# Side-chain changes in a nanobody against an SsgA family regulator

The target, a Streptomyces SsgA family regulator of sporulation and cell division: MTTVEQDEPRAAVPDEQDARPIDVAQVDADTAWALEIRFDVPDRPTIDVRTLRIAGALNLLVREGLGEENPDFRALHREADGLLKIDTSALTDTQAYDHCRALARIARTFCLVYSRTRRHH

The starting nanobody: QVQLQESGGGLVQPGGSLRLSCAASGSRFDTDVIGWYRQVPGKERELVATIIGYGTFIFADSARGRFTISRGNAKNTVYLQMNNLKPEDTAVYYCWSYDWGRGGSETWGQGTQVTVSS

Co-folded model of the target and the binder:
């Protein structure tokens, strides 16, 4: 049941749309895929799709400022910002996979914080 | 909802350049993923490039070093600059958007034809 029911069209509709929850289940699935122990580098198109989804979710979590007041999380924010600025065009398949895994480790951490915050009353 | 309008396609000689534009009305530029796919008839769509916030990603191997994705001064406009075009770049180019903040919704533009022929 949603508590958001708009009967006044002049409300800040984009802000309420942006309050919709992040799809934690999808983030969990993508990060689990990336962090699975493997001996082979997956095919590049699969890496790229997973990277795109993980990076998009991480960018959103970083822009929401989760844990920013906590000094332990400031280093994670800096690392996330760096990873989100990498130009993937020159990466080898192994480098692209390593980049995807790095994003996934950080995204998992932020997603856990996001989930706990959303569960507290 | 996001609405996408592409422009800038056309016919160009090998070695030439084109700049594709995507006007993404309703997009939150700082949280939405906006990018470009291309499709040759009879083949699956190929991811070419995206912008996530201010970060840029080039995915297609053949586009590396030749294509650049950028955001315009109007933040809801995204450009694909294509240089040193080759016949294999001939395709329909689609603007594409993914909105993590709205339950993971996906939006496609109508497509713009790029033809590179001698």
């Amino acid at each position: 049941m949603t508590t958001v029911e708009q009967d006044e069209p002049r409300a800040a509709v984009p802000d309420e749309q942006d309050a919709r929850p992040i799809d934690v289940a999808q983030v969990d699935a993508d990060t689990a895929w990336a962090l699975e122990i493997r001996f082979d580098v997956p095919d590049r198109p699969t890496i790229d799709v997973r990277t795109l989804r993980i990076a998009g979710a991480l960018n959103l979590l970083v822009r929401e400022g989760l844990g920013e007041e906590n000094p332990d999380f400031r280093a994670l924010h800096r690392e996330a910002d760096g990873l989100l600025k990498i130009d993937t065009s020159a990466l080898t398949d192994t480098q692209a996979y390593d980049h995807c895994r790095a994003l996934a480790r950080i995204a998992r951490t932020f997603c856990l914080v996001y989930s706990r915050t959303r569960r507290h009353h | 909802q996001v609405q996408l309008q592409e422009s800038g396609g056309g016919l160009v000689q090998p070695g030439g350049s084109l700049r594709l534009s995507c006007a993404a009305s309703g997009s939150r530029f700082d949280t939405d993923v906006i990018g470009w796919y291309r499709q040759v008839p009879g083949k699956e769509r190929e991811l070419v490039a995206t912008i996530i916030g201010y970060g840029t990603f080039i995915f297609a191997d053949s586009a590396r070093g030749r294509f650049t994705i950028s955001r315009g001064n109007a933040k809801n406009t995204v450009y694909l600059q294509m240089n040193n075009l080759k016949p294999e770049d001939t395709a329909v180019y689609y603007c594409w958007s993914y909105d993590w903040g709205r339950g993971g919704s996906e939006t496609w533009g109508q497509g713009t034809q790029v033809t590179v022929s001698s």

Every structure and binding effect described here is computed, not measured. Numbering runs sequentially along each chain, with no antibody scheme.

The nanobody starts against a target helix bearing Asp48, Leu52, Gly56, Asn59 and Arg63. Its Val33, Thr50, Ile52 and Trp96 gather around the target's Leu52, while CDR2 also reaches target Thr88 and Ser89. Each candidate is compared with the parent sequence, the best design so far.

## R28K and Y54H

What happens with R28K in CDR1 and Y54H in CDR2? Predicted binding is about the same, and the parent sequence stays. The binder's Arg28 has no lasting contact, and its Tyr54 only grazes target Arg63, so there may be little to lose. The candidate's placement is uncertain.

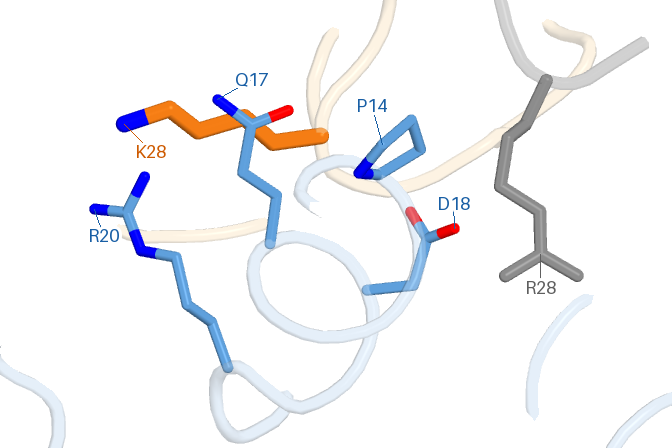
R28K, overlaid on the parent's pose, with the old side chain gray, the new one orange and target Gln17, Asp18 and Arg20 blue. Here and below, any dashes link polar atoms that lie close in one sampled model; the discussion ignores those that don't recur across predictions.

## V33I and F57W

How do V33I in CDR1 and F57W in CDR2 fare? They are predicted to weaken binding and are dropped. Val33 rests against target Leu52, and Phe57 against target Thr88. Both replacements are bulkier and might crowd the interface, though no reliable pose shows this.

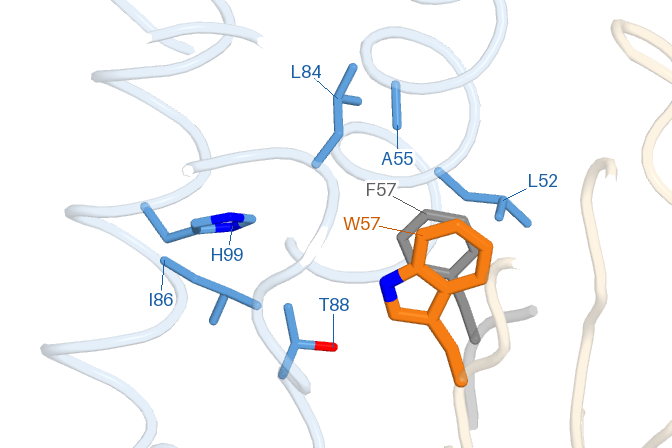
F57W with target Leu84, Ile86, Thr88 and His99.

## F57R and R102Y

What about F57R, with R102Y in CDR3? This pair is expected to hurt and is set aside. A flexible, charged chain replaces the ring against target Thr88, while a ring replaces an arginine that brushes target Gln17 and Arg20. Without a dependable pose, neither change can be singled out.

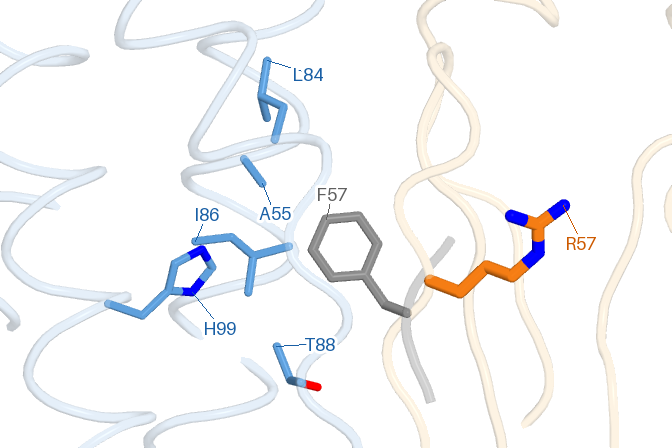
F57R with target Ala55, Ile86 and Thr88.

## W100F and R102Y

And if R102Y accompanies W100F, also in CDR3? The candidate is predicted to boost binding greatly and becomes the parent sequence. Phe100 keeps tryptophan's contacts with target Arg53, Gly56 and Ala57, giving up Gln26. Tyr102 lies against target Arg20 and Pro21 and forms a backbone-to-backbone hydrogen bond with the proline. The binder's Thr31 also gains a hydrogen bond to that Arg20.

A smaller ring may suit the flat helix face, and tyrosine offers the target's arginine an aromatic surface in place of a like charge. The credit belongs to the pair.

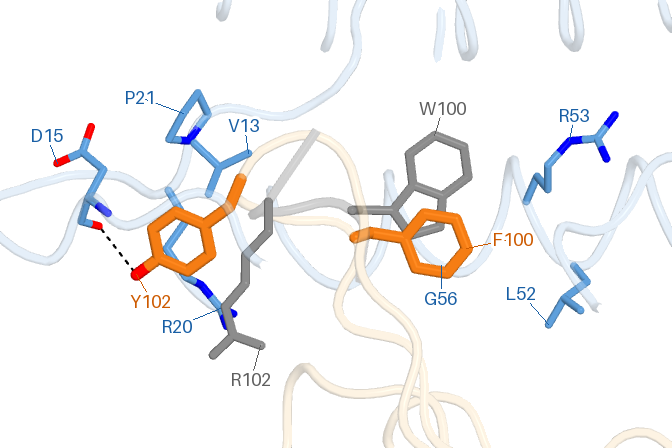
W100F and R102Y with target Arg20, Pro21, Arg53 and Gly56.

## T50K and F59Y

What follows from T50K and F59Y in CDR2? They are predicted to diminish binding sharply and are discarded. Thr50 lightly touches target Leu52, and Phe59 meets target Asp48. Burying lysine's charge beside a leucine could be costly, but the pose is uncertain and tyrosine's added hydroxyl may matter too.

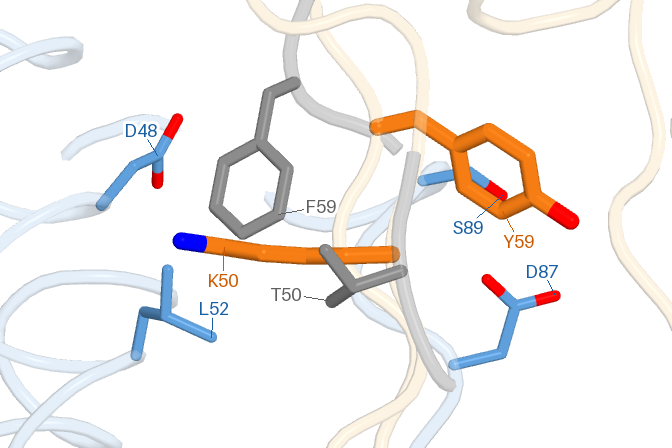
T50K and F59Y, overlaid on the parent's pose, with target Asp48, Leu52 and Ser89.

## Y54D and Y98R

Can charges replace tyrosines, through Y54D in CDR2 and Y98R in CDR3? The changes are expected to hurt badly and are not kept. Tyr54 only skims target Arg63, and Tyr98 has no stable partner on the target. These contacts do not explain the loss, and the candidate cannot be placed reliably.

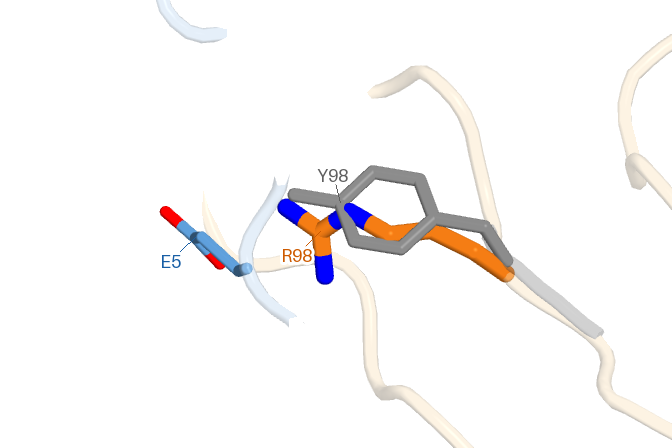
Y98R, overlaid on the parent's pose, with target Glu5.

## R28I and T56L

What do R28I in CDR1 and T56L in CDR2 bring? Together they are predicted to weaken binding severely, so the parent sequence stands. Arg28 now forms a salt bridge with target Glu64, which isoleucine cannot do. Thr56 bonds to target Thr88 through the backbone, which leucine could in principle still do. That points tentatively toward position 28, with no trustworthy pose to check.

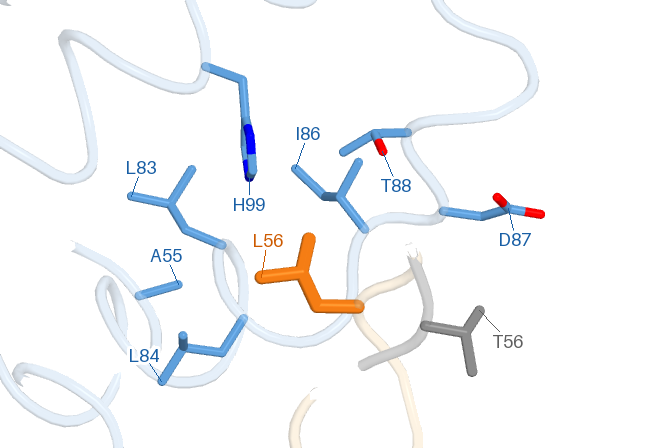
T56L with target Leu84, Ile86, Thr88 and His99.

## T31S and I52F

How does the interface take T31S in CDR1 and I52F in CDR2? The pair is predicted to diminish binding greatly and is dropped. Thr31 hydrogen-bonds to target Arg20 and touches Leu60 and Arg63; the binder's Ile52 nestles against target Leu52, Ala55 and Asn59. Serine sheds a methyl group, and phenylalanine may overfill its space, but no clear pose emerges.

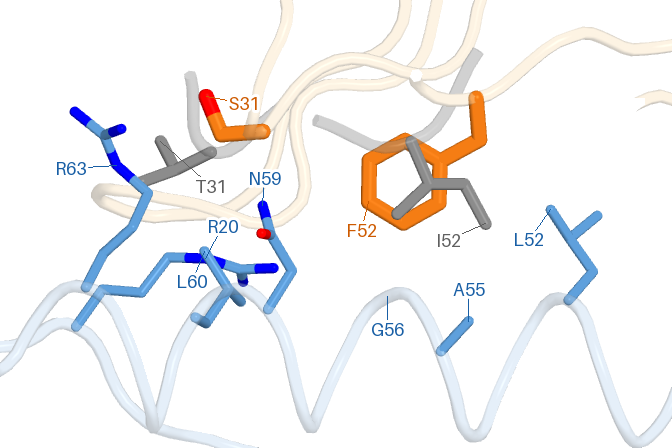
I52F and T31S with target Arg20, Leu52, Ala55, Asn59 and Leu60.

## R28I and E106Q

What if R28I is paired with E106Q in CDR3? This is expected to hurt severely, and neither change stays. Glu106 has no persistent target contact, whereas Arg28 lies against target Arg20 and bridges to Glu64. Both R28I candidates fare poorly and lack a reliable pose, suggesting that isoleucine is unsuited to these charged surroundings.

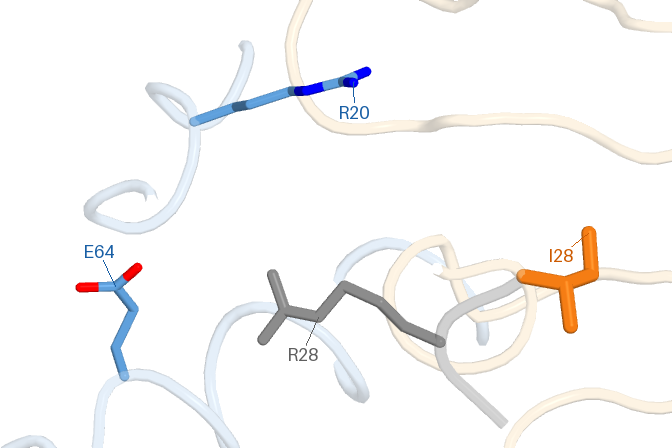
R28I with target Arg20 and Glu64.

## F57R and Y102P

Where does F57R lead alongside Y102P? The candidate is predicted to weaken binding greatly and is set aside. Besides losing Phe57 against target Thr88, it loses the ring against target Arg20 and Pro21. Proline also has no backbone NH and restricts loop shape, which could disturb the hydrogen bond to that Pro21. An uncertain pose leaves this an inference.

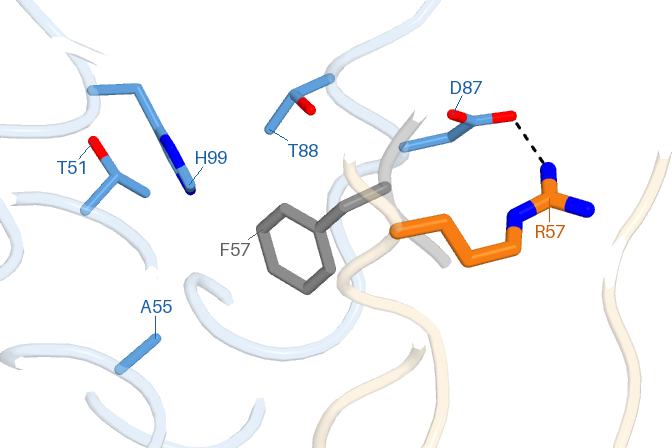
F57R with target Asp87, Thr88 and His99.

## G53P and F59L

What is the effect of G53P and F59L in CDR2? They are expected to hurt considerably and are discarded. Gly53 just brushes target Asn59, but proline forbids many backbone angles open to glycine and may distort the loop. Leucine removes the ring against target Asp48. Either could matter, and no dependable pose separates them.

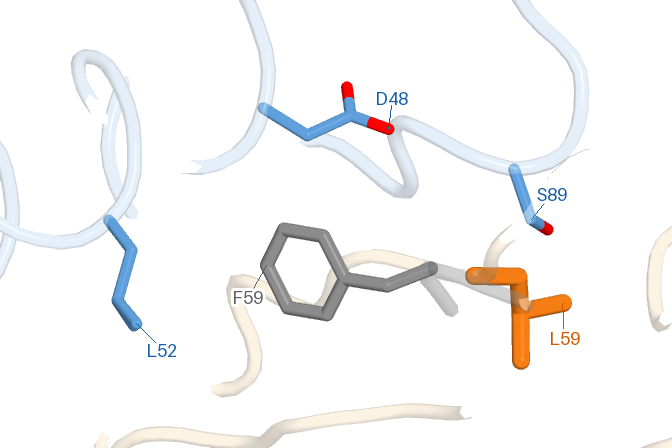
F59L with target Asp48, Leu52 and Ser89.

## T56L and F57R

What happens when T56L and F57R come together? They are predicted to strengthen binding, giving a new parent sequence. The pose shifts. Leu56 trades threonine's backbone hydrogen bond with target Thr88 for one with Leu84, and nestles against target Leu84 and Ile86. Arg57 makes backbone hydrogen bonds with target Ile86 and Thr88 and lies along Asp87. The binder's Ile58 leaves target Thr88 and Ser89 for Asp48, Thr51 and Leu52, while its Arg28 loses the bridge to target Glu64.

Leucine plausibly suits the hydrophobic patch, and arginine the acidic neighbor, although no salt bridge appears there. Both changes occurred in poorer candidates, so their value seems to depend on their partners.

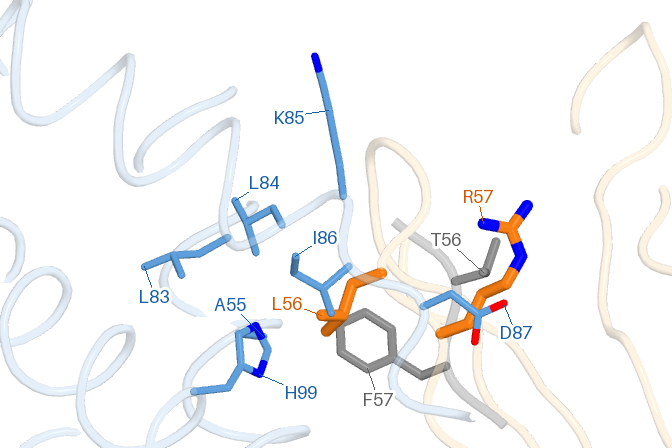
F57R and T56L with target Leu84, Lys85, Ile86 and Asp87.

## T31S and I52F in the shifted pose

How do T31S and I52F fare on this parent sequence? They are again predicted to diminish binding sharply and are dropped. Thr31 now has no lasting contact, while the binder's Ile52 still meets target Leu52, Ala55 and Asn59. Crowding by phenylalanine would fit both results, though the change is never tested alone and the pose remains uncertain.

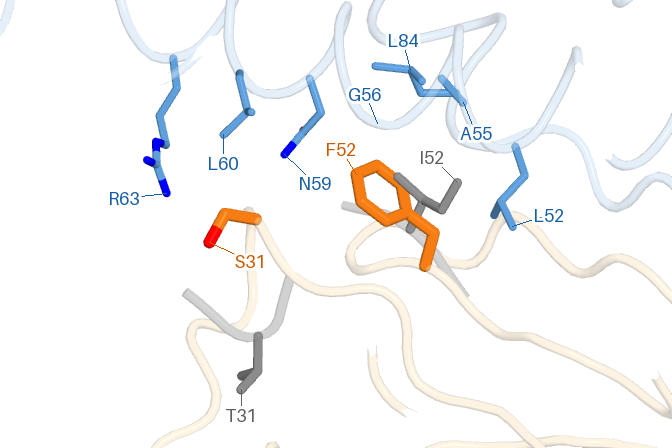
I52F and T31S with target Leu52, Ala55, Asn59 and Arg63.

## D32N and E106F

What comes of D32N in CDR1 with E106F in CDR3? The pair is predicted to weaken binding greatly and is not kept. Asp32 hydrogen-bonds to target Asn59 and forms a salt bridge with Arg63; neutral Asn32 holds neither. Position 106 has no steady target contact before or after. The binder's Leu56 also loses touch with target Ile86, although its Arg28 regains target Glu64.

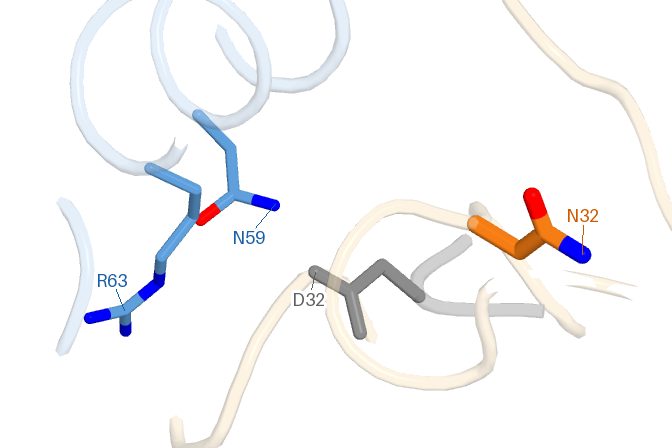
D32N with target Asn59 and Arg63.

## D32V and S105T

And D32V, with S105T in CDR3? Binding is predicted to stay about level, and the parent sequence remains. Val32 gives up the same contacts as asparagine, and position 105 has none either way. Arg28 again reaches target Glu64, and Leu56 adds a contact with target His99. Losing Asp32's salt bridge therefore seems insufficient to explain the previous result, whose cause remains open.

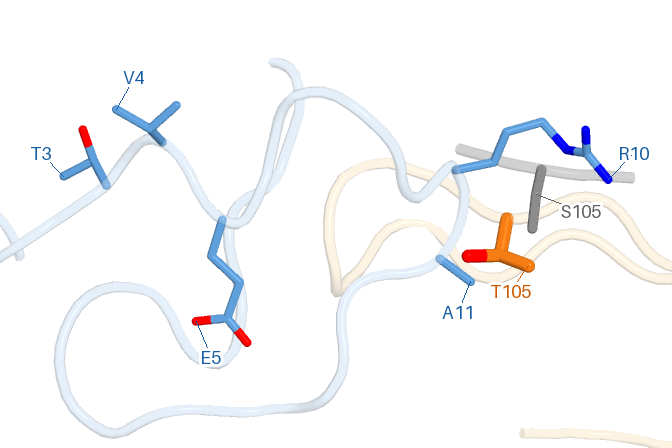
S105T with target Thr3, Val4, Glu5 and Arg10.

## T50V and Y54R

What do T50V and Y54R do in CDR2? They are predicted to boost binding, and the candidate becomes the parent sequence. Val50 keeps threonine's contact with target Leu52, replacing a hydroxyl with a methyl group that plausibly suits leucine better. Tyr54 had come to rest against target Lys85, whereas Arg54 finds no steady partner. No new contact explains the gain, and neither change is isolated.

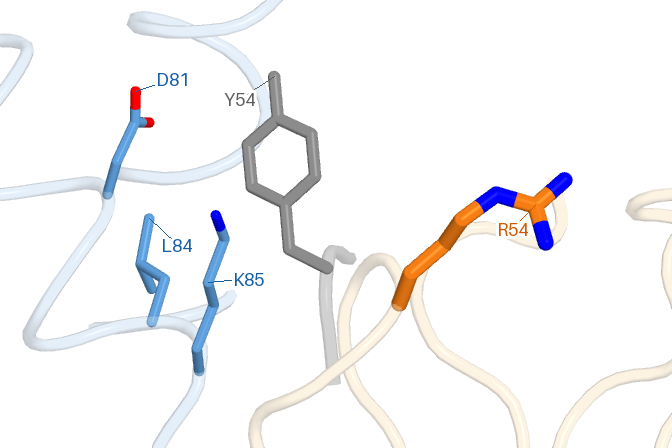
Y54R with target Asp81, Leu84 and Lys85.

## L56D and D99N

What about L56D in CDR2 and D99N in CDR3? They are expected to hurt badly and are discarded. Aspartate replaces the leucine resting against target Leu84, probably a poor place for charge. Asparagine removes the charge behind Asp99's salt bridge with target Arg20. Both are plausible costs, though no reliable pose is available.

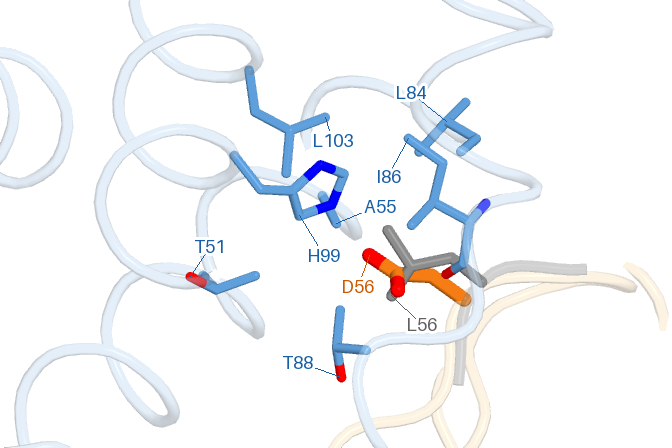
L56D with target Leu84, Ile86, His99 and Leu103.

## D30Y and G55E

How do D30Y in CDR1 and G55E in CDR2 compare? They are predicted to diminish binding greatly, so the parent sequence stays. Asp30 forms salt bridges with target Arg20 and Arg63; Tyr30 merely leans on Arg20. Glu55 touches target Lys85 where glycine skimmed the stretch from Leu84 to Asp87, and the binder's Ile52 loses target Asn59. The missing salt bridges are a likely cost, though replacing glycine may also strain the loop.

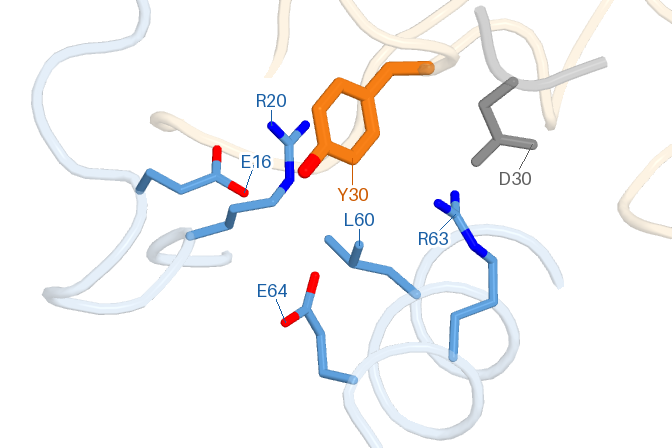
D30Y with target Arg20, Arg63 and Glu64.

## L56F and I58R

What results from L56F and I58R in CDR2? The pair is predicted to weaken binding severely and is dropped. Leu56 fits against target Leu84, and Ile58 against target Asp48, Thr51 and Leu52. A rigid ring may crowd the first site, while arginine brings charge to the partly nonpolar second. The pose is too uncertain to decide.

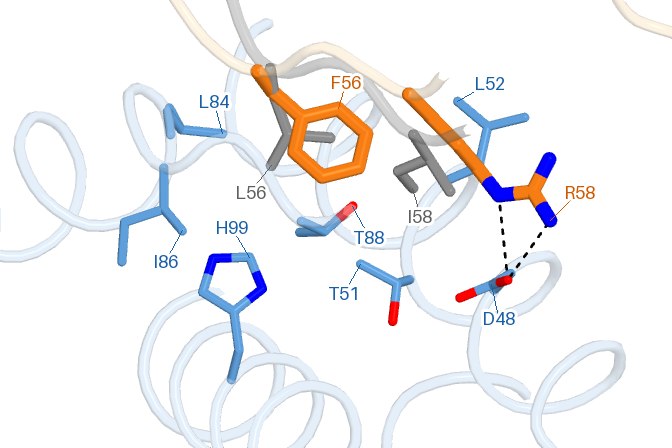
L56F and I58R with target Asp48, Thr51, Leu52 and Leu84.

## The resulting design

The best design carries W100F, R102Y, T56L, F57R, T50V and Y54R. It is predicted to bind far more strongly than the start, with a confidently modelled interface.

Its sequence: QVQLQESGGGLVQPGGSLRLSCAASGSRFDTDVIGWYRQVPGKERELVAVIIGRGLRIFADSARGRFTISRGNAKNTVYLQMNNLKPEDTAVYYCWSYDFGYGGSETWGQGTQVTVSS

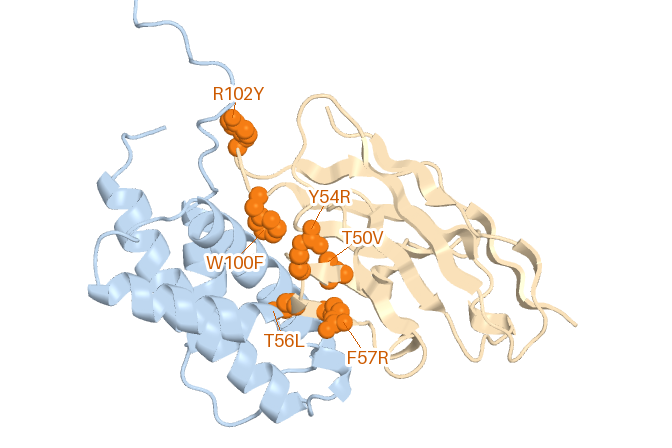
The whole final complex, with the target pale blue, the binder pale orange and side chains that differ from the start as orange spheres.

## What this target wants

The predictions favor a nonpolar cluster around target Leu52, supplied by the binder's Val50, Ile52, Ile58, Trp96 and Phe100. In CDR2, they favor Leu56 against target Leu84 together with Arg57 along Asp87, both anchored by backbone hydrogen bonds. In CDR3, they favor an aromatic Tyr102 against target Arg20 and Pro21.

Acidic binder residues complement the target's arginines: Asp30 reaches Arg20 and Arg63, and Asp99 reaches Arg20. The binder's Asp32 also pairs with target Arg63 but appears replaceable in at least one setting.

The predictions disfavor candidates with charge at binder positions 50, 56 or 58, phenylalanine at 52 or 56, proline at 53 or 102, isoleucine at 28, or no acid at 30 or 99. Because every change came with a partner, these preferences remain inferences from pairs.